How does a nanobody grip a surface that is oily, charged and polar all at once? This site on a spore coat protein U domain-containing protein from Pseudomonadota mixes leucines, acidic side chains and exposed backbone across its strands and loops. Covering the oily parts is generally favorable, but any polar group buried along the way needs a partner to replace water.

Target sequence: MKALLIALLLFSGSAWADCSITPNQDFAVLDQDGGVNVQYLIECDEPTAATLQIDPGQMVLRSANNHEIPLSAALSGEALIDEVPIDVGDAPLLVTIEFRSVLSTSVRYKAAGVYSSSVRLDLNY

Starting nanobody: QVQLVESGGGMVQPGGSLRLSCAASGFTFDIYDMSWVRRAPGKGPEWVSTISSEDGSTSYADSVKGRFTISRDNAKNTLYLQMNSLKPEDTALYYCATSTTYYRKIRSHWGQGTQVTVSS

Co-folded model of the target and the binder:
């Protein structure tokens, strides 16, 4: 039997009290190379110019034995470890973030198990 | 410029069906993903469904899977949502939405919404 290797992603958003970020799903599971698209709704009490970012330290999947697999996140092709400018108007902003990992090439077969990351999307303004 | 106009809402009994439409203009409809989002009374916006422009793949919120079907007609610049087996908790203002990139900024466009009310 080949070793089973899966990625567990947990999603959340972080903003100041006058804005909110809500992912469409709390988690995703990847069991092969590829990615998942997550929809975020961003709403502010007043029109707000801001940036979106995920802390670069969260861009890694980690096992219980501290083995690591790279994780990437992008919005319209822009890596979210760099701040991505957005403009939240009178209505909510809907953004799609693609999370990707390459499970087959990142881990040797002896490192079966669950690799996870808690990914928080930050709104900076 | 960008216009999204929803229609097809109304009052329906539990278990009933409705078909929402969204007429789009002012942008190249067929290259953007399209979404439905709803806002129930006293609640924040909730994503319902998205249909990809790239391959036509669809995704749904868990609360509507198996009951709602998103589709699009690129020749008519129209987005649809077929809602079956409606429940009182589906009562909301339903919006058609898309996000575009303008000079490296991301902007969302929403219609005025169409009201769906599910009650006996």
């Amino acid at each position: 039997m080949k070793a089973l290797l899966i990625a567990l992603l947990l999603f959340s958003g972080s903003a100041w009290a006058d804005c909110s970020i809500t992912p469409n799903q709390d988690f995703a599971v990847l069991d092969q190379d590829g990615g998942v698209n997550v929809q975020y709704l961003i709403e502010c009490d007043e029109p707000t110019a801001a940036t979106l970012q995920i802390d670069p330290g969260q861009m890694v999947l980690r096992s219980a034995n501290n083995h690591e697999i790279p994780l990437s996140a992008a919005l319209s092709g822009e890596a979210l470890i760099d701040e991505v400018p957005i403009d939240v108007g009178d209505a909510p902003l809907l953004v799609t973030i693609e999370f990707r990992s390459v499970l087959s090439t990142s881990v040797r077969y002896k490192a079966a198990g669950v690799y996870s990351s808690s990914v928080r999307l930050d709104l900076n303004y | 410029q960008v216009q999204l106009v929803e229609s097809g809402g109304g009052m329906v009994q539990p278990g009933g069906s409705l078909r929402l439409s969204c007429a789009a203009s002012g942008f190249t409809f067929d290259i953007y993903d399209m979404s439905w989002v709803r806002r129930a009374p006293g609640k924040g916006p909730e994503w319902v469904s998205t249909i990809s422009s790239e391959d036509g793949s669809t995704s749904y919120a868990d609360s509507v899977k198996g009951r709602f079907t998103i589709s699009r007609d690129n020749a008519k610049n129209t987005l649809y949502l077929q809602m079956n087996s409606l429940k009182p908790e589906d009562t909301a203002l339903y919006y058609c939405a898309t996000s575009t990139t303008y000079y490296r900024k991301i902007r969302s466009h929403w219609g005025q919404g169409t009201q769906v009310t599910v009650s006996s």

Residues are numbered sequentially along each chain, without an antibody numbering scheme. All structures and outcomes here are computed, not measured.

In the starting model, the binder's framework residues V37, P45, W47 and W110 rest against a patch that includes target L41, P92 and L94, while binder R39 pairs with target E43. The binder's third variable loop, CDR3, lies along target L75, I86, D87, L93 and L94. Each variant makes one mutation in the best design so far and is compared with it.

## Variant 1: R104S

Problem: True or false: R104S would cost the binder some of its predicted binding.

Solution: False; it is predicted to gain binding, and R104S is carried forward. Both arginine and serine at this CDR3 position only graze target P85, so the contacts do not explain the gain.

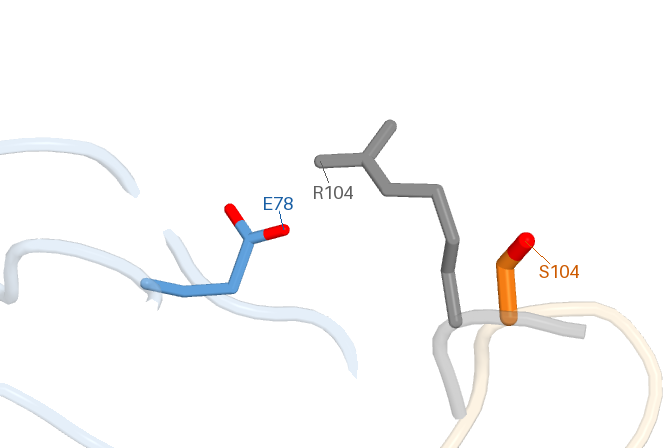
R104S near target E78, with the old side chain in gray, the new one in orange and target residues in blue. Only one of the repeated predictions is pictured each time, with dashes for its possible hydrogen bonds; the description keeps to bonds found in a majority of the models.

## Variant 2: R107H

Problem: If the best design so far acquires R107H, which way does binding move?

Solution: Sharply downward, the model predicts. In CDR3, R107 forms a salt bridge with target D87, and with histidine the binder has no reliable placement. Histidine is shorter and mostly uncharged at neutral pH, so it probably cannot sustain that pairing.

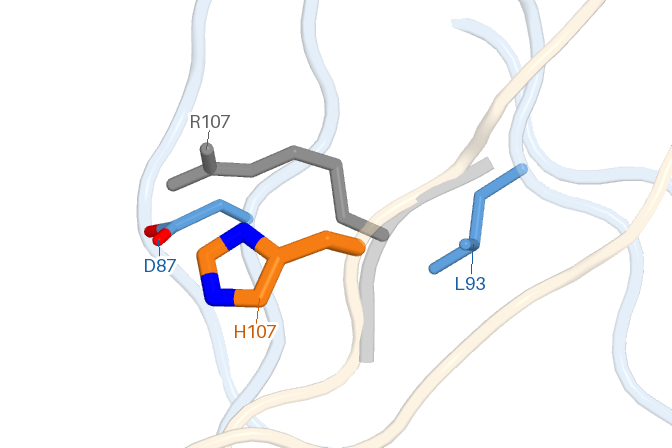
R107H beside target D87 and L93.

## Variant 3: I106T

Problem: I106T: keep or toss, binding-wise?

Solution: Toss; predicted binding gets much worse. The side chain of CDR3 residue I106 leans on target L75, while its backbone hydrogen-bonds to the backbone of target P85 and D87. With threonine, the arrangement of the complex becomes uncertain. Threonine has the same backbone groups, so the likely trouble is its smaller, more polar side chain facing a leucine.

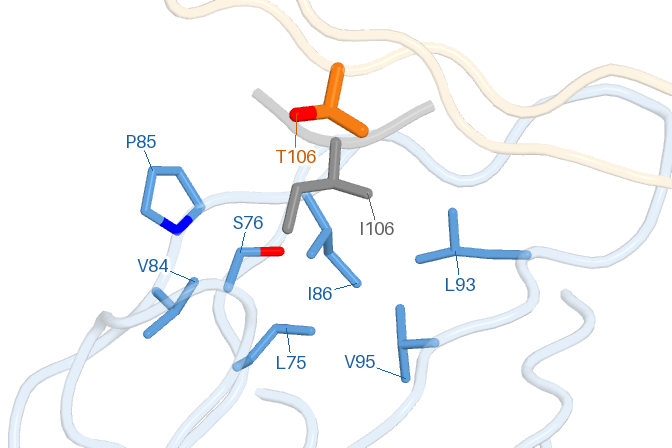
I106T overlaid on the earlier pose, near target L75, P85 and I86.

## Variant 4: S108Y

Problem: Weaker or stronger: the binder with S108Y?

Solution: Much weaker, by prediction. S108 in CDR3 sits against target L93 and hydrogen-bonds to the backbone of target L94. The tyrosine variant cannot be positioned with confidence. Tyrosine also has a hydroxyl, but carries it beyond a bulky ring that probably does not fit so close to the strand.

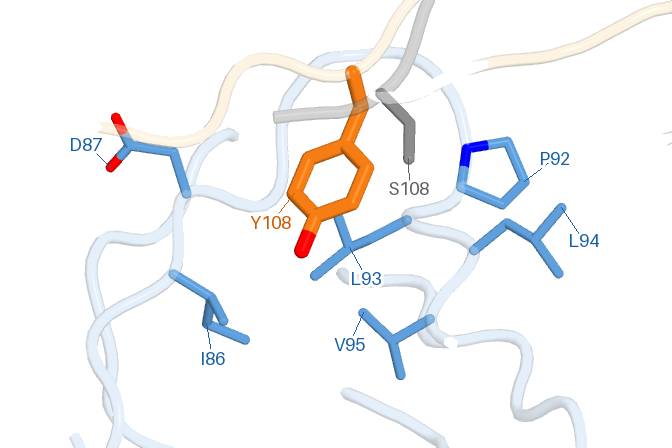
S108Y overlaid on the earlier pose, near target P92, L93 and L94.

## Variant 5: K105I

Problem: What's the call on K105I: keep, cut or indifferent?

Solution: Cut; modelled binding falls steeply. In the best design so far, K105 gives CDR3 another salt bridge to target D87. Isoleucine removes the charge, and no convincing complex emerges. An exposed carboxylate is plausibly a poor neighbor for a branched hydrocarbon.

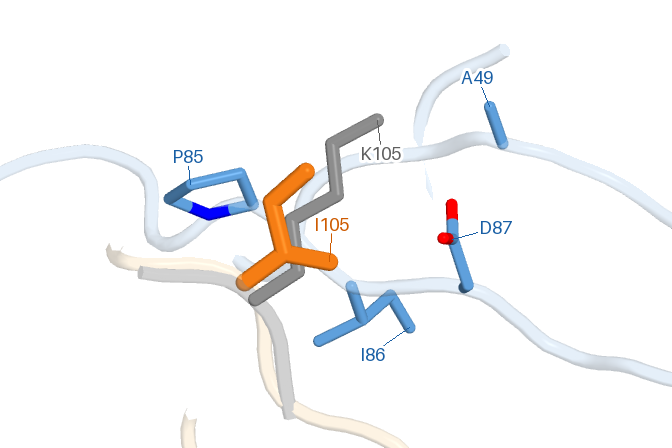
K105I with target A49, P85, I86 and D87.

## Variant 6: I106W

Problem: What does I106W do to the strength of the complex?

Solution: It strengthens the modelled complex, and I106W joins R104S. Tryptophan preserves isoleucine's contact with target L75 and the backbone hydrogen bonds to P85 and D87. It also reaches target S76 and I86 and adds a hydrogen bond to E78. The indole seems suited to this mixed patch, since its broad face can cover nonpolar atoms while its NH donates to a carboxylate.

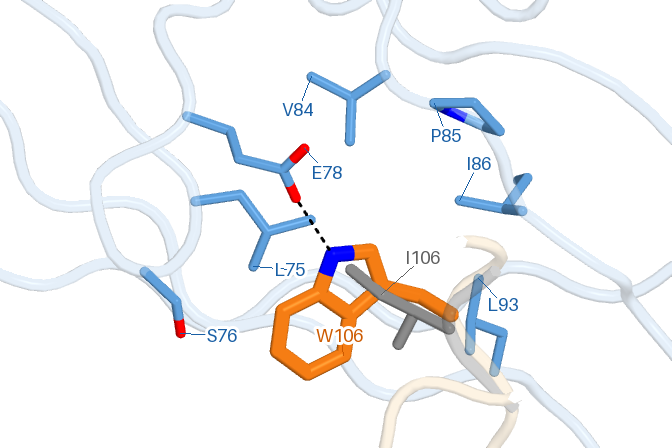
I106W among target L75, S76, E78, P85 and I86.

## Variant 7: S99R

Problem: True or false: S99R would reduce predicted binding.

Solution: True, and the predicted loss is large. S99 in CDR3 hydrogen-bonds to the backbone of target L94, whereas arginine leaves the binder without a trustworthy docking position. A long, charged side chain probably crowds a spot where a small hydroxyl can approach the backbone.

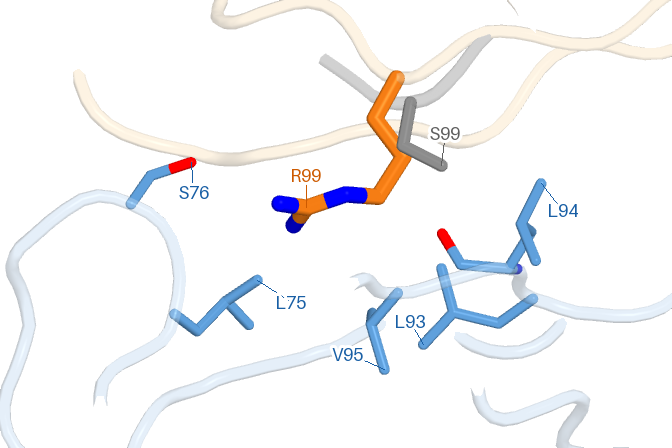
S99R overlaid on the earlier pose, near target L93, L94 and V95.

## Variant 8: R107G

Problem: Suppose the best design so far picks up R107G. Where does binding go?

Solution: Far downward, according to the prediction. Glycine has no side chain to replace the salt bridge from binder R107 to target D87, and the model finds no dependable fit. Added flexibility in CDR3 may compound the loss of charge.

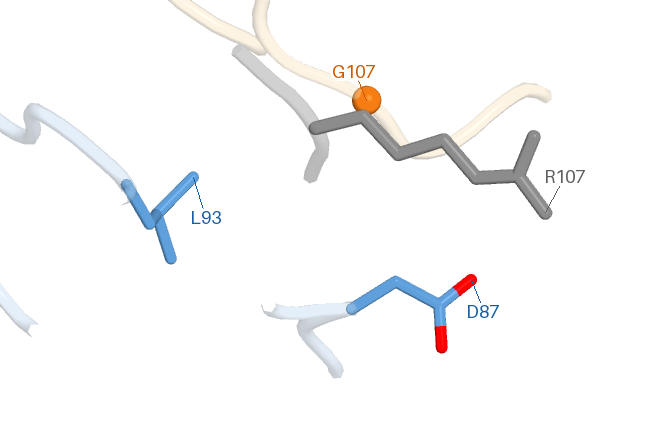
R107G overlaid on the earlier pose, beside target D87 and L93.

## Variant 9: W106R

Problem: As far as binding goes, do we keep or toss W106R?

Solution: Toss; computed binding worsens greatly. Binder W106 covers target L75, S76 and I86 and hydrogen-bonds to E78. Arginine could in principle pair with that glutamate, yet the variant has no well-defined binding mode. The position appears to need a nonpolar surface that a flexible cation cannot supply.

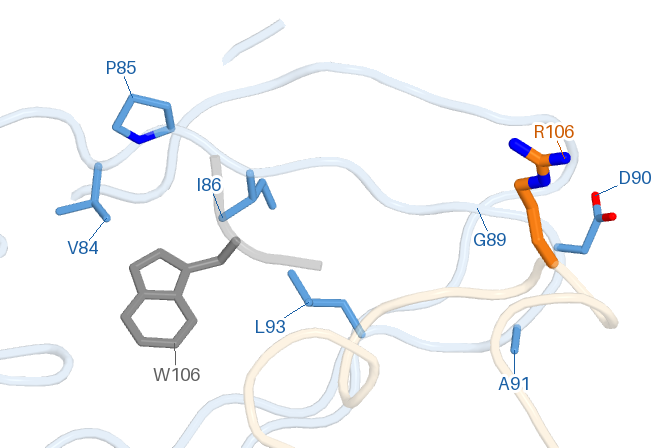
W106R overlaid on the earlier pose, near target P85, I86, D90 and L93.

## Variant 10: T50S

Problem: Is the binder weaker or stronger with T50S?

Solution: Far weaker in the model. T50 sits in CDR2 and only brushes target Q39, yet removing its methyl group leaves the binder's placement in doubt. The interface contacts do not account for so large an effect.

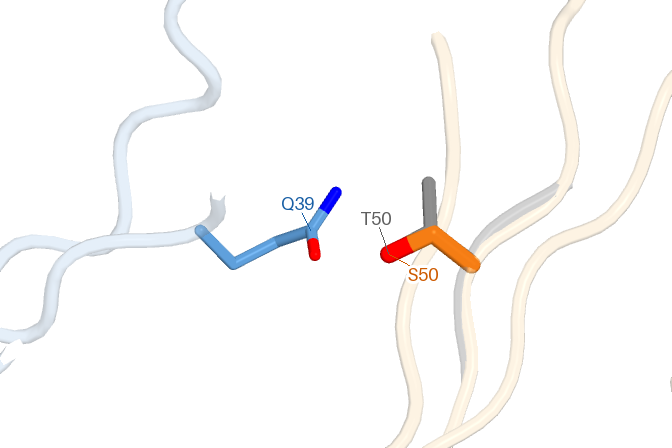
T50S overlaid on the earlier pose, beside target Q39.

## Variant 11: W106M

Problem: Keep, cut or indifferent: where does W106M land?

Solution: Cut; predicted binding is much poorer. Methionine still touches target L75, and the backbone hydrogen bonds to P85 and D87 survive. Gone are tryptophan's contacts with target S76 and I86 and its hydrogen bond to E78, and binder K105 also loses touch with target I86. Being hydrophobic seems insufficient to replace the ring's breadth and its polar NH.

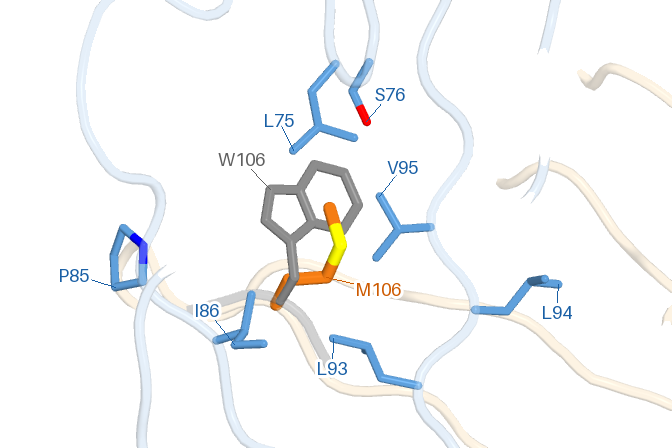
W106M among target L75, S76, P85 and I86.

## Variant 12: R107N

Problem: How does R107N affect the strength of the complex?

Solution: It severely weakens the predicted complex. Where binder R107 pairs with target D87, asparagine yields no credible bound arrangement. Its amide can form hydrogen bonds but is short and neutral, which suggests that polarity alone cannot stand in for reach and charge.

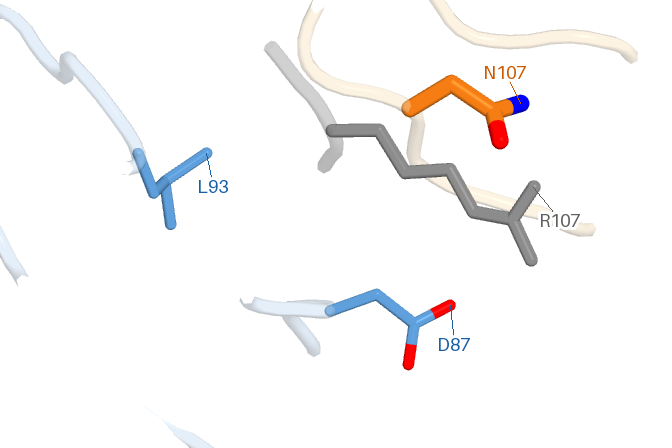
R107N overlaid on the earlier pose, beside target D87 and L93.

## Variant 13: K105R

Problem: True or false: the binder would give up some predicted binding with K105R.

Solution: False; predicted binding improves, and K105R is kept alongside R104S and I106W. Lysine here lies against target P85, I86 and D87 and forms a salt bridge with D87. Arginine retains the bridge and the packing against P85 and D87, and trades packing against I86 for a hydrogen bond to its backbone. The guanidinium group has several donors, which probably lets it serve a carboxylate and a carbonyl together.

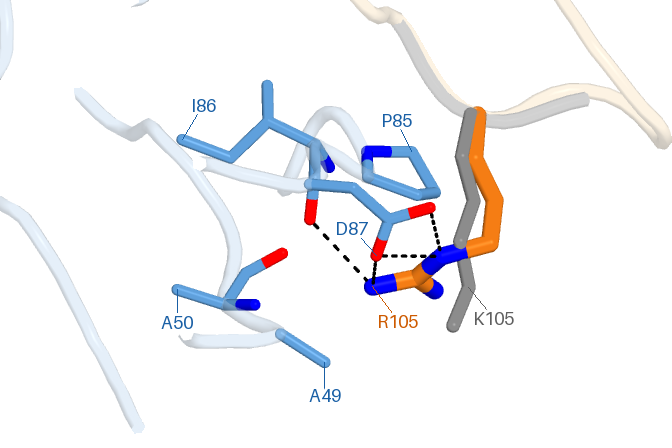
K105R with target A49, A50, P85, I86 and D87.

## Variant 14: R107I

Problem: Imagine R107I in the best design so far. In which direction does binding shift?

Solution: Steeply downward, by prediction. Binder R107 both rests against target D87 and forms a salt bridge with it, and with isoleucine the model cannot settle on a complex. Hydrophobic bulk apparently does not compensate for the missing ion pair.

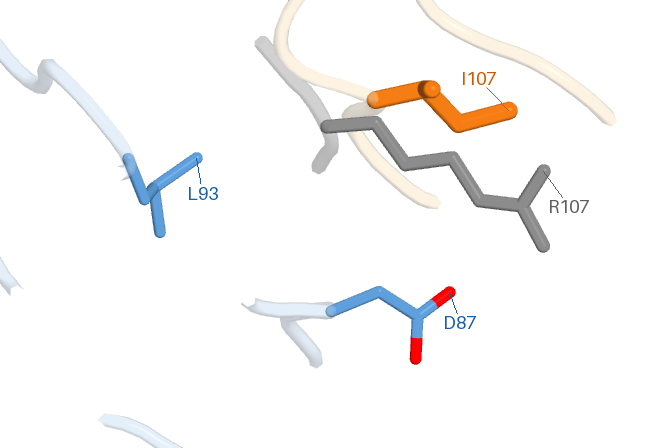
R107I overlaid on the earlier pose, beside target D87 and L93.

## Variant 15: T100I

Problem: T100I: for binding, is it a keep or a toss?

Solution: Either; predicted binding is about the same, so T100 stays. Neither side chain at this CDR3 position makes lasting contact with the target. Binder W106 does lose its packing against target I86, hinting that this contact alone is not what makes tryptophan valuable.

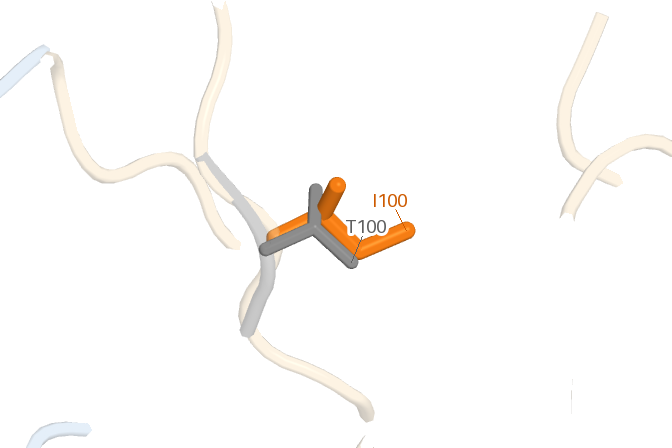
T100I, with no target residue close enough to be drawn.

## Variant 16: S108Q

Problem: Does S108Q make for a weaker or a stronger binder?

Solution: A much weaker one is expected. Binder S108 tucks against target L93 and bonds to the L94 backbone, while the glutamine variant has no reliable seat on the target. Glutamine, like tyrosine, can hydrogen-bond, so size is the likelier obstacle for both.

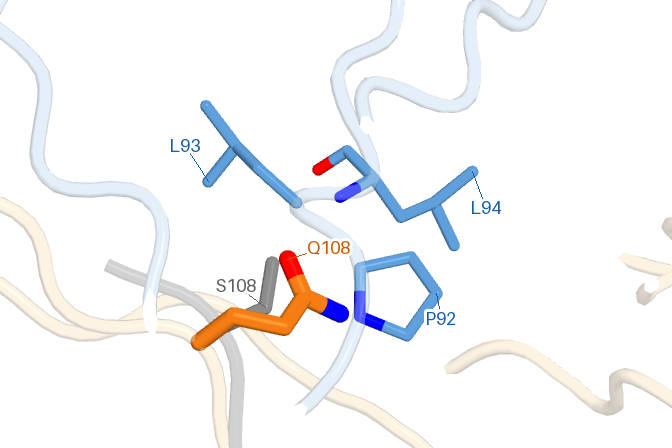
S108Q overlaid on the earlier pose, near target P92, L93 and L94.

## Variant 17: S104R

Problem: What happens to the strength of the complex with S104R?

Solution: Nothing notable is predicted, and S104 stays. Serine and the restored arginine both merely skim target P85. Serine's earlier advantage does not show up now that the binder carries R105 and W106, and the contacts do not say why.

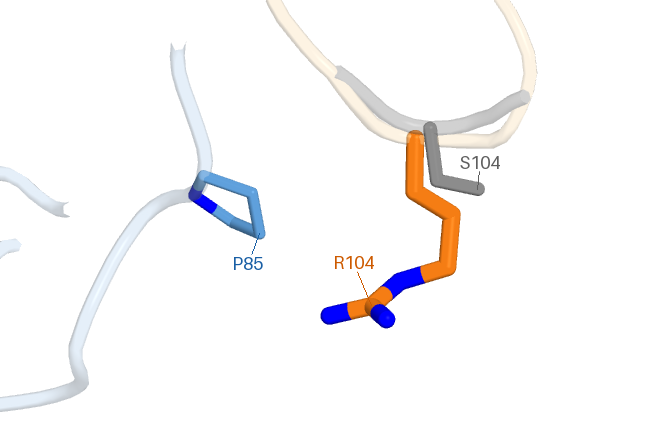
S104R beside target P85.

## What this target wants

The best design overall is variant 13, which carries R104S, K105R and I106W. It is predicted to bind far better than the start, with a confidently modelled interface.

Final sequence: QVQLVESGGGMVQPGGSLRLSCAASGFTFDIYDMSWVRRAPGKGPEWVSTISSEDGSTSYADSVKGRFTISRDNAKNTLYLQMNSLKPEDTALYYCATSTTYYSRWRSHWGQGTQVTVSS

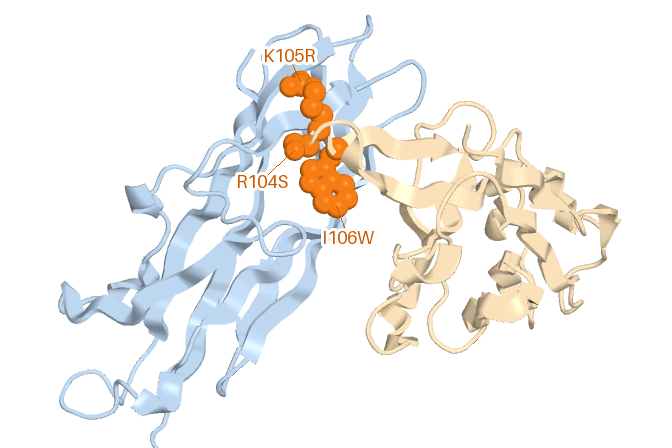
The whole final complex, with the target in pale blue, the binder in pale orange and the side chains that differ from the start as orange spheres.

The predictions favor long, positive side chains at binder positions 105 and 107, both paired with target D87. Arginine does better than lysine at 105, where isoleucine does poorly, and histidine, glycine, asparagine and isoleucine all fall far short of arginine at 107.

Between them, position 106 favors tryptophan, which covers target L75 and S76 and hydrogen-bonds to E78 while its backbone pairs with the target strand. Isoleucine is a less favorable option, and threonine, methionine and arginine are best avoided.

At binder positions 99 and 108, the predictions favor small serines that reach the backbone of target L94, and every larger replacement tried fares badly. Binder T50 is also worth preserving despite its slight contact, whereas positions 100 and 104 tolerate the swaps tried in the final design.

The binder's framework completes the interface. R39 pairs with target E43, and P45, W47 and W110 cover the patch around target L41, P92 and L94, though no variant tests these residues. Within CDR3, the predictions argue against removing positive charge near target D87, giving up the ring beside target L75 or adding bulk next to target L94.